A tyrosine on a loop, with a proline and an isoleucine a little further along the chain, marked one side of our site. The rest was formed largely by strands bearing valines, methionines and an arginine. The target was coenzyme PQQ synthesis protein D (PqqD) from Eubacteriales, and the binder was an 80-residue, three-helix miniprotein.

The target sequence: MMKIRSGYMLRKVIDTYVIMGIGSDNYVPNRIMSLNETGAYLWRLLEKGSDKQALIDNLISEYEVDLTTAEKDVDVFLDQLRDKDLIEE

The starting binder: SKKKFSELVREDYEYLASRKDAAGLESFAKFMRKLVKNVKKKLKEKEAAGEVTPEEVKEAEDFFKAMDELEAKRKAAAAQ

Backbone model:
């Protein structure tokens, strides 16, 4: 079960999606990044907790993408978040 | 309750500045300048389409104002 590390949230400002830190005492800066609409959708799923297969299945259901594309998009998304240490497993 | 985007931006800047993390602050400023440009472009498009609320405009304007103030503060510090 993967979940977004506590202390981070998605903000939308004029159709632009940005990950921002919240809280003060244990905040680690420079995890700020932007996401596209698909990434924002996957992020919201991870806020509730998910595994990789569920992310893929939901992406296929929500968008008209084939399995190969969905698997690649989810892998890229997870790699980006892991590079910034934003996922708890 | 939920903090405004502009408040989160100020907090991150102040944290980086307080640590004397010049590289982190430069990276943050570069990301934010690019974000301001993108948000301004999208705001202009939404205003032209009549698809923006007063609340959305205020949130974007508060973000722009915060960035103007932080950049001025950063410039003033560098001049010393």
């Amino acid at each position: 079960m993967m979940k977004i590390r506590s202390g981070y949230m998605l903000r939308k400002v004029i159709d632009t999606y940005v990950i921002m830190g919240i809280g003060s005492d244990n905040y680690v800066p420079n995890r700020i990044m932007s996401l596209n609409e698909t990434g924002a959708y996957l992020w919201r799923l991870l806020e509730k907790g998910s595994d990789k297969q569920a992310l893929i299945d939901n992406l296929i259901s929500e968008y008209e993408v084939d399995l190969t594309t969905a698997e690649k998009d989810v892998d890229v998304f997870l790699d980006q978040l892991r590079d910034k240490d934003l996922i708890e497993e | 309750s939920k903090k405004k985007f502009s408040e989160l931006v100020r907090e991150d800047y102040e944290y980086l500045a307080s640590r004397k993390d010049a590289a982190g602050l430069e990276s943050f400023a570069k990301f934010m300048r690019k974000l301001v440009k993108n948000v301004k472009k999208k705001l202009k498009e939404k205003e032209a389409a009549g698809e923006v609320t007063p609340e959305e405009v205020k949130e974007a304007e508060d973000f722009f104002k915060a960035m103007d103030e932080l950049e001025a503060k950063r410039k003033a510090a560098a001049a010393q």

Every structure and binding outcome I'll describe was computed, not measured. At each step, a script made replacements in the best binder so far, which I'll call the baseline.

We began with K4P and A29V, for which the model output was improved binding. In the binder's opening loop, Pro4 grazed target Arg11, where the lysine had made no lasting contact. Position 29, on helix 2, stayed off the target. Those contacts hardly explained the gain, but both replacements entered the baseline.

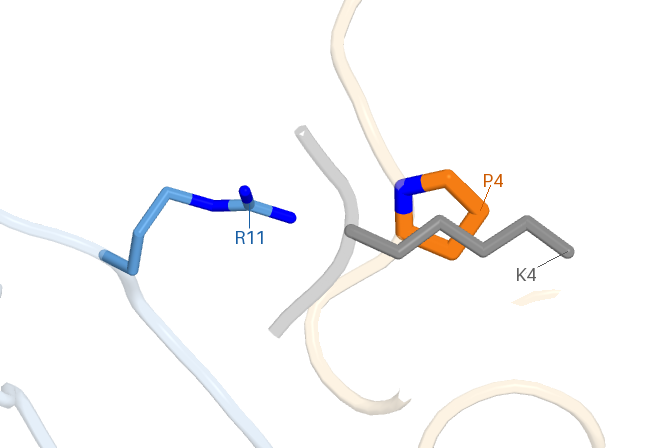
K4P is shown beside target Arg11, with the old side chain gray, the new one orange and the target's residues blue. Here and below, any dashes link polar atoms that lie close in one sampled model; some don't hold up in repeat predictions, and the text doesn't count them.

Carrying R19Q, F31V, E56Q and E59D, the predicted complex appeared less stable than the baseline. On helix 2, Phe31 had rested against target Val18, Ile32 and Met33, whereas valine only brushed Ile32. On helix 3, the shorter Asp59 lost a salt bridge to target Arg11. Either loss could have mattered, and the baseline stood.

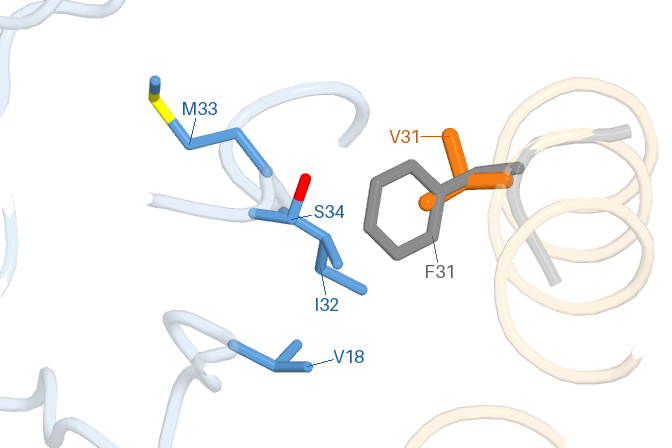
F31V is shown with target Val18, Ile32, Met33 and Ser34.

If I had to sum up the prediction for G24Q, F28H, N38G and E56L, it'd be much worse. The binder could no longer be placed reliably, so I had no new contacts to read. Its Phe28, on helix 2, had leaned on target Ile32, and a more polar histidine may have suited that greasy neighbour poorly.

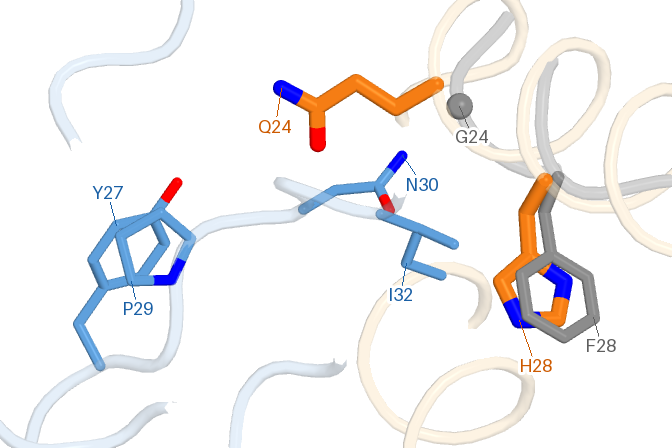
F28H and G24Q are shown with target Tyr27, Pro29, Asn30 and Ile32.

For K3Q, Y15V and L35M, the model returned essentially unaltered binding. Binder Gln3 kept the hydrogen bond to target Arg11, understandably, since it ran through the backbone. On helix 1, Val15 lost target Tyr27, while Arg19 gained hydrogen bonds to that loop's backbone, and Met35 on helix 2 added target Val13. Perhaps these cancelled out. None was kept.

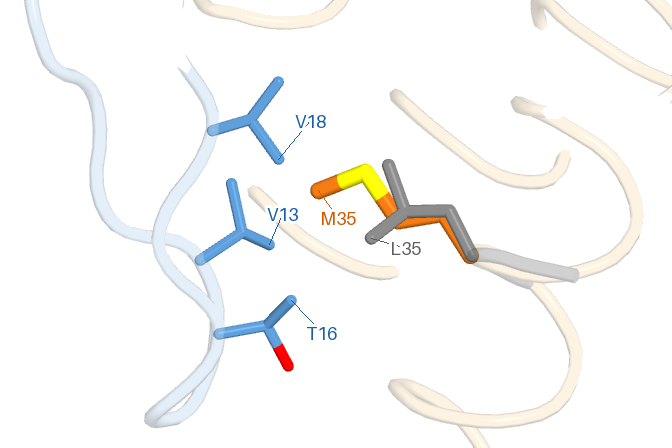
L35M is shown with target Val13, Thr16 and Val18.

With R19F, F28L, L43M and A60V, the modelled complex looked far less stable than the baseline and had no trustworthy arrangement. Binder Leu43 and Ala60 had met target Ile14 from helices 2 and 3, and Phe28 had met target Ile32. All three stayed hydrophobic, so shape may have mattered, though I couldn't single out a cause.

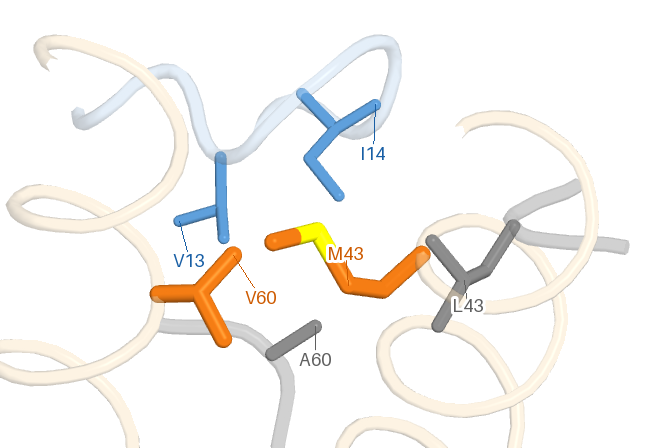
A60V and L43M are shown with target Val13 and Ile14.

In a word, the forecast for F31Y and K42L was worse. Binder Tyr31 gained a hydrogen bond to the backbone of target Ser34 but lost Val18. Further along helix 2, Lys42 had lain against target Asp15, whereas leucine only skimmed Ile14 and Thr16. Removing a positive charge beside that acid was plausibly part of the cost.

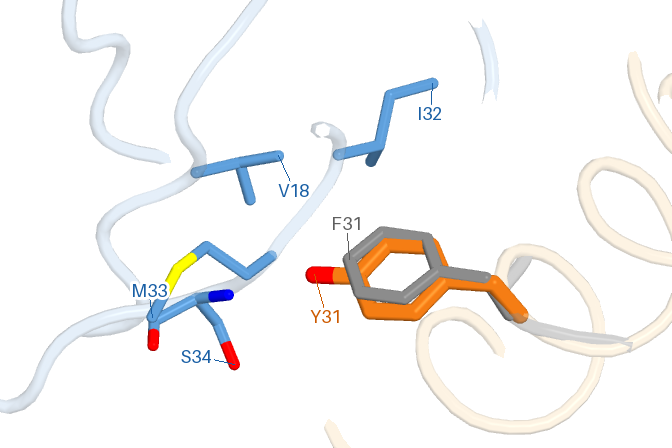
F31Y is shown with target Val18, Ile32, Met33 and Ser34.

The model's answer to L16N and F28V was impaired binding. Binder Leu16, on helix 1, had covered target Tyr27 and Pro29, but asparagine held no steady contact, and the binder's Val28 scarcely reached target Ile32. The binder also sat differently, perhaps because it had lost hydrophobic surface on this side of the site.

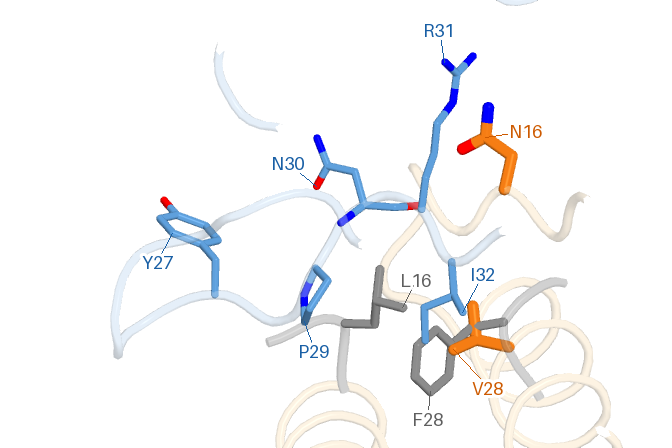
F28V and L16N are shown with target Tyr27, Pro29, Asn30, Arg31 and Ile32.

Carrying D21W, K42L and E56M, the computed complex appeared far less stable than the baseline. In a binder loop, Trp21 lay against target Arg31, where aspartate had only grazed Pro29. Binder Leu42 touched target Ile14 and Asp15, while position 56 lost its faint contact with Ile14. The binder had shifted, so the new contacts were not simply additions to the old interface.

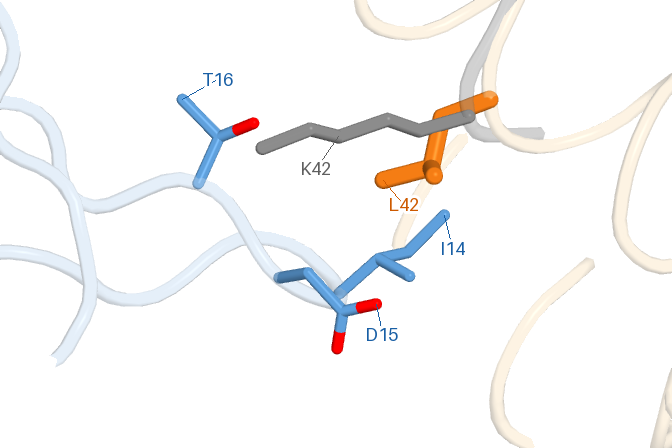
K42L is shown with target Ile14, Asp15 and Thr16.

My summary of the prediction for R19F, F28Y, L35F and A60G would be far worse. No dependable binding position emerged. Binder Phe28 had contacted target Ile32, Leu35 had contacted target Thr16 and Val18, and Ala60 target Ile14. Added bulk at the first two, or a helix-loosening glycine at the third, might have upset the fit.

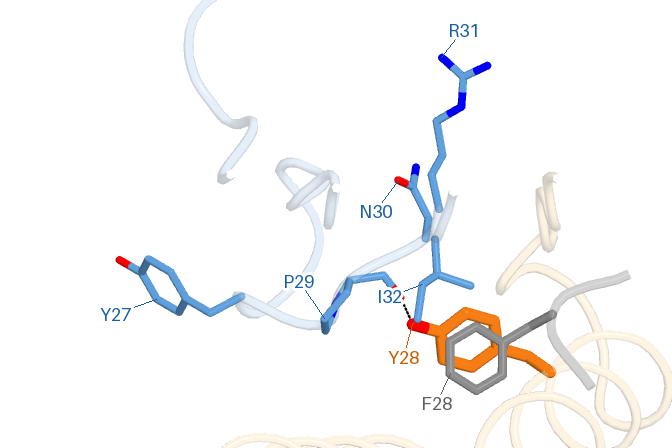
F28Y is shown with target Tyr27, Pro29, Asn30, Arg31 and Ile32.

For F5Y, F31W and E56F, the model gave severely impaired binding, again without a credible placement. On helix 1, Phe5 had nestled among target Arg11, Val13, Val18 and Met20, sharing Val18 with binder Phe31. Enlarging both rings may have crowded that strand surface, although the new phenylalanine on helix 3 could also have contributed.

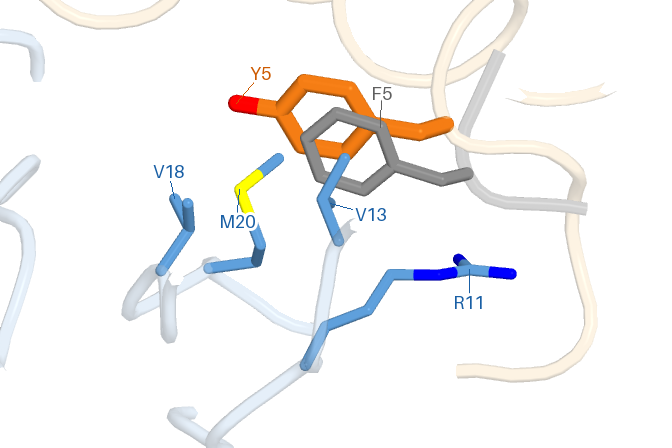
F5Y is shown with target Arg11, Val13, Val18 and Met20.

With D12Y, N38R and A78L, the predicted complex appeared more stable than the baseline. On helix 1, Asp12 had touched only target Tyr27. Tyrosine spread across Met20, Tyr27 and Ile32 and hydrogen-bonded to the backbone of target Val28. A ring tipped with a hydroxyl seemed well suited to greasy side chains beside an available backbone. Binder Arg38 also reached target Thr16, while Leu78 stayed away. I suspected the tyrosine most, but it wasn't tested alone, and all three were carried forward.

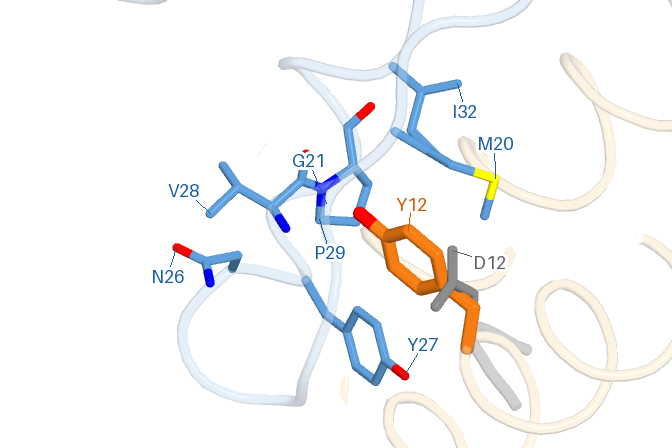
D12Y is shown with target residues including Met20, Tyr27, Val28 and Ile32.

One word for the computed effect of S1N, A22P and V57A would be neutral. None of these positions held on to the target before or after. Binder Glu11 picked up target Tyr27, and binder Tyr12 moved its hydrogen bond from the backbone of target Val28 to that of Gly21. The baseline was unchanged.

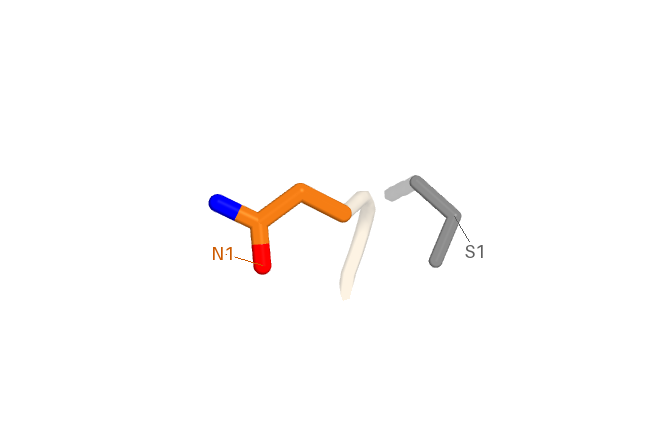
S1N is shown, with no target residue near enough to draw.

Model output for P4E, F31V and A60L was greatly impaired binding. Binder Val31 retained target Ile32 but lost Val18, Met33 and Ser34. Positions 4 and 60 kept their partners, yet elsewhere some contacts with target Arg11, Thr16 and Met20 fell away. The larger Leu60 may have pushed against target Ile14 and disturbed the fit.

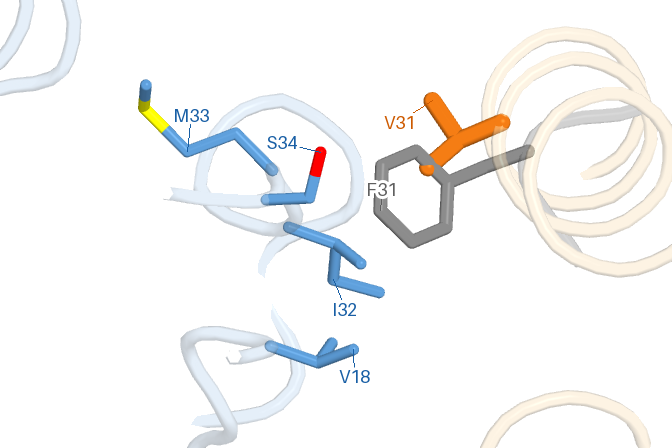
F31V is shown beside target Val18, Ile32, Met33 and Ser34.

Carrying L16G, F31V and E56K, the modelled complex seemed less stable than the baseline. Binder Val31 again held only target Ile32, Gly16 gave up the leucine's contact with target Pro29, and position 56 stayed marginal. Glycine might also have loosened helix 1.

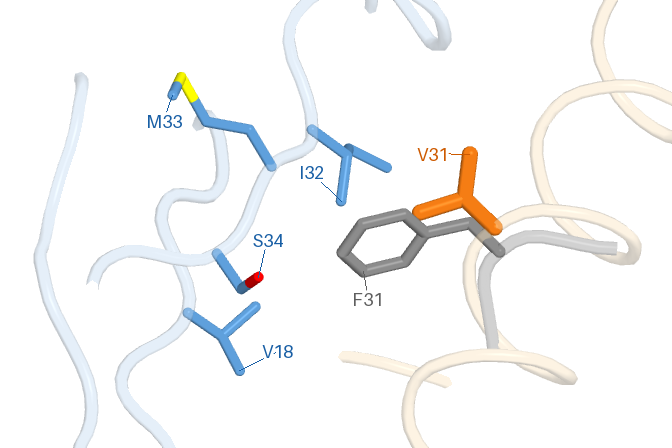
F31V is drawn with target Val18, Ile32, Met33 and Ser34.

Asked to sum up L35A, R38V and K46E, I'd call the prediction neutral. On helix 2, Ala35 lost target Thr16 and Val18, Val38 hardly met target Thr16, and Glu46 traded a salt bridge with target Asp15 for a like-charge encounter. The contacts didn't explain why this cost so little. The baseline stayed.

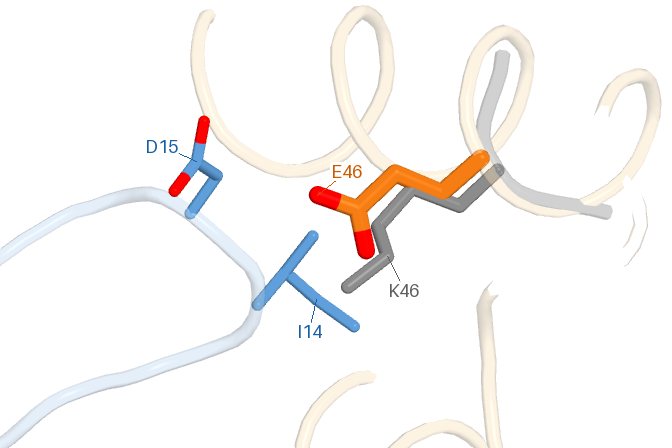
K46E is shown with target Ile14 and Asp15.

For R19Q, L25A, F31I and L70I, the model reported improved binding, and all four joined the baseline. Of these, only Ile31 touched the target, and like valine it kept just Ile32. So losing phenylalanine's wider reach could not by itself explain the earlier setbacks. Meanwhile, binder Tyr12 and Phe28 gained target Pro29 as Leu16 left it, and binder Phe5 regained target Val18. The helices may have settled differently, possibly helped by the replacements away from the interface.

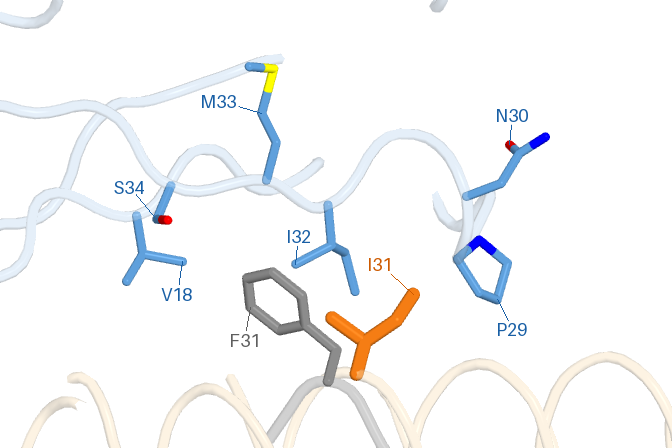
F31I is shown with target Val18, Pro29, Asn30, Ile32, Met33 and Ser34.

With F5L and Y12E, the predicted complex appeared far less stable than the baseline. Binder Leu5 no longer reached target Met20. Binder Glu12 kept target Met20 and Tyr27 but lost Pro29, Ile32 and the hydrogen bond to Val28. A charge probably suited that hydrophobic patch poorly, though both rings were removed together.

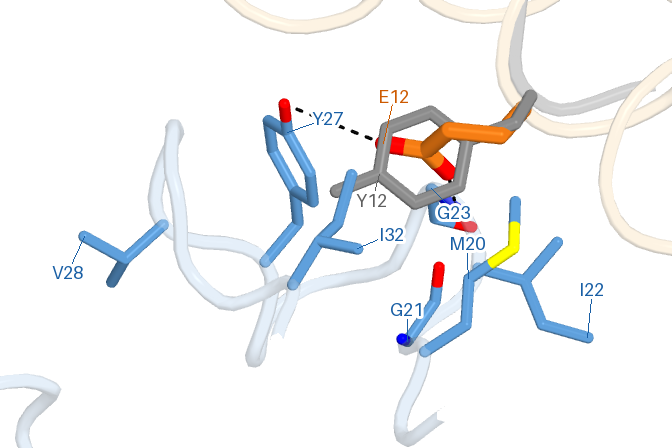
Y12E is shown with target residues including Met20, Tyr27, Val28 and Ile32.

The best design overall thus carried K4P, D12Y, R19Q, L25A, A29V, F31I, N38R, L70I and A78L, and was predicted to bind far better than the start.

Its sequence: SKKPFSELVREYYEYLASQKDAAGAESFVKIMRKLVKRVKKKLKEKEAAGEVTPEEVKEAEDFFKAMDEIEAKRKAALAQ

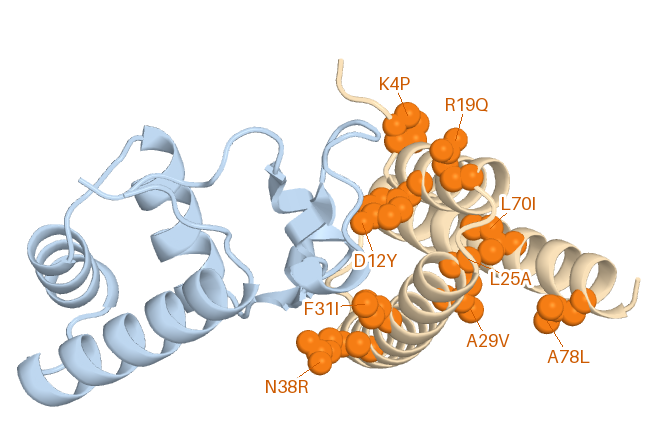
The whole final complex is shown with the target pale blue, the binder pale orange and the side chains that differ from the start as orange spheres.

So what did this target want? The predictions favored aromatic side chains at three binder positions: Phe5 over target Arg11, Val13, Val18 and Met20; Tyr12 among target Met20, Tyr27, Pro29 and Ile32, with a hydrogen bond to the loop's backbone; and Phe28 against target Pro29 and Ile32. Around them, the best model had hydrophobic support from binder Ile31 on target Ile32, and from binder Val39, Leu43 and a small Ala60 on target Ile14. Binder Leu35 and the Lys46 salt bridge looked more negotiable.

The predictions disfavored every combination that replaced binder Phe5, Leu16, Phe28, Lys42 or Ala60, put glutamate at 12, or put valine, tyrosine or tryptophan at 31. Because replacements always came in groups, I'd take those as changes to be wary of, with no single one shown to be the cause.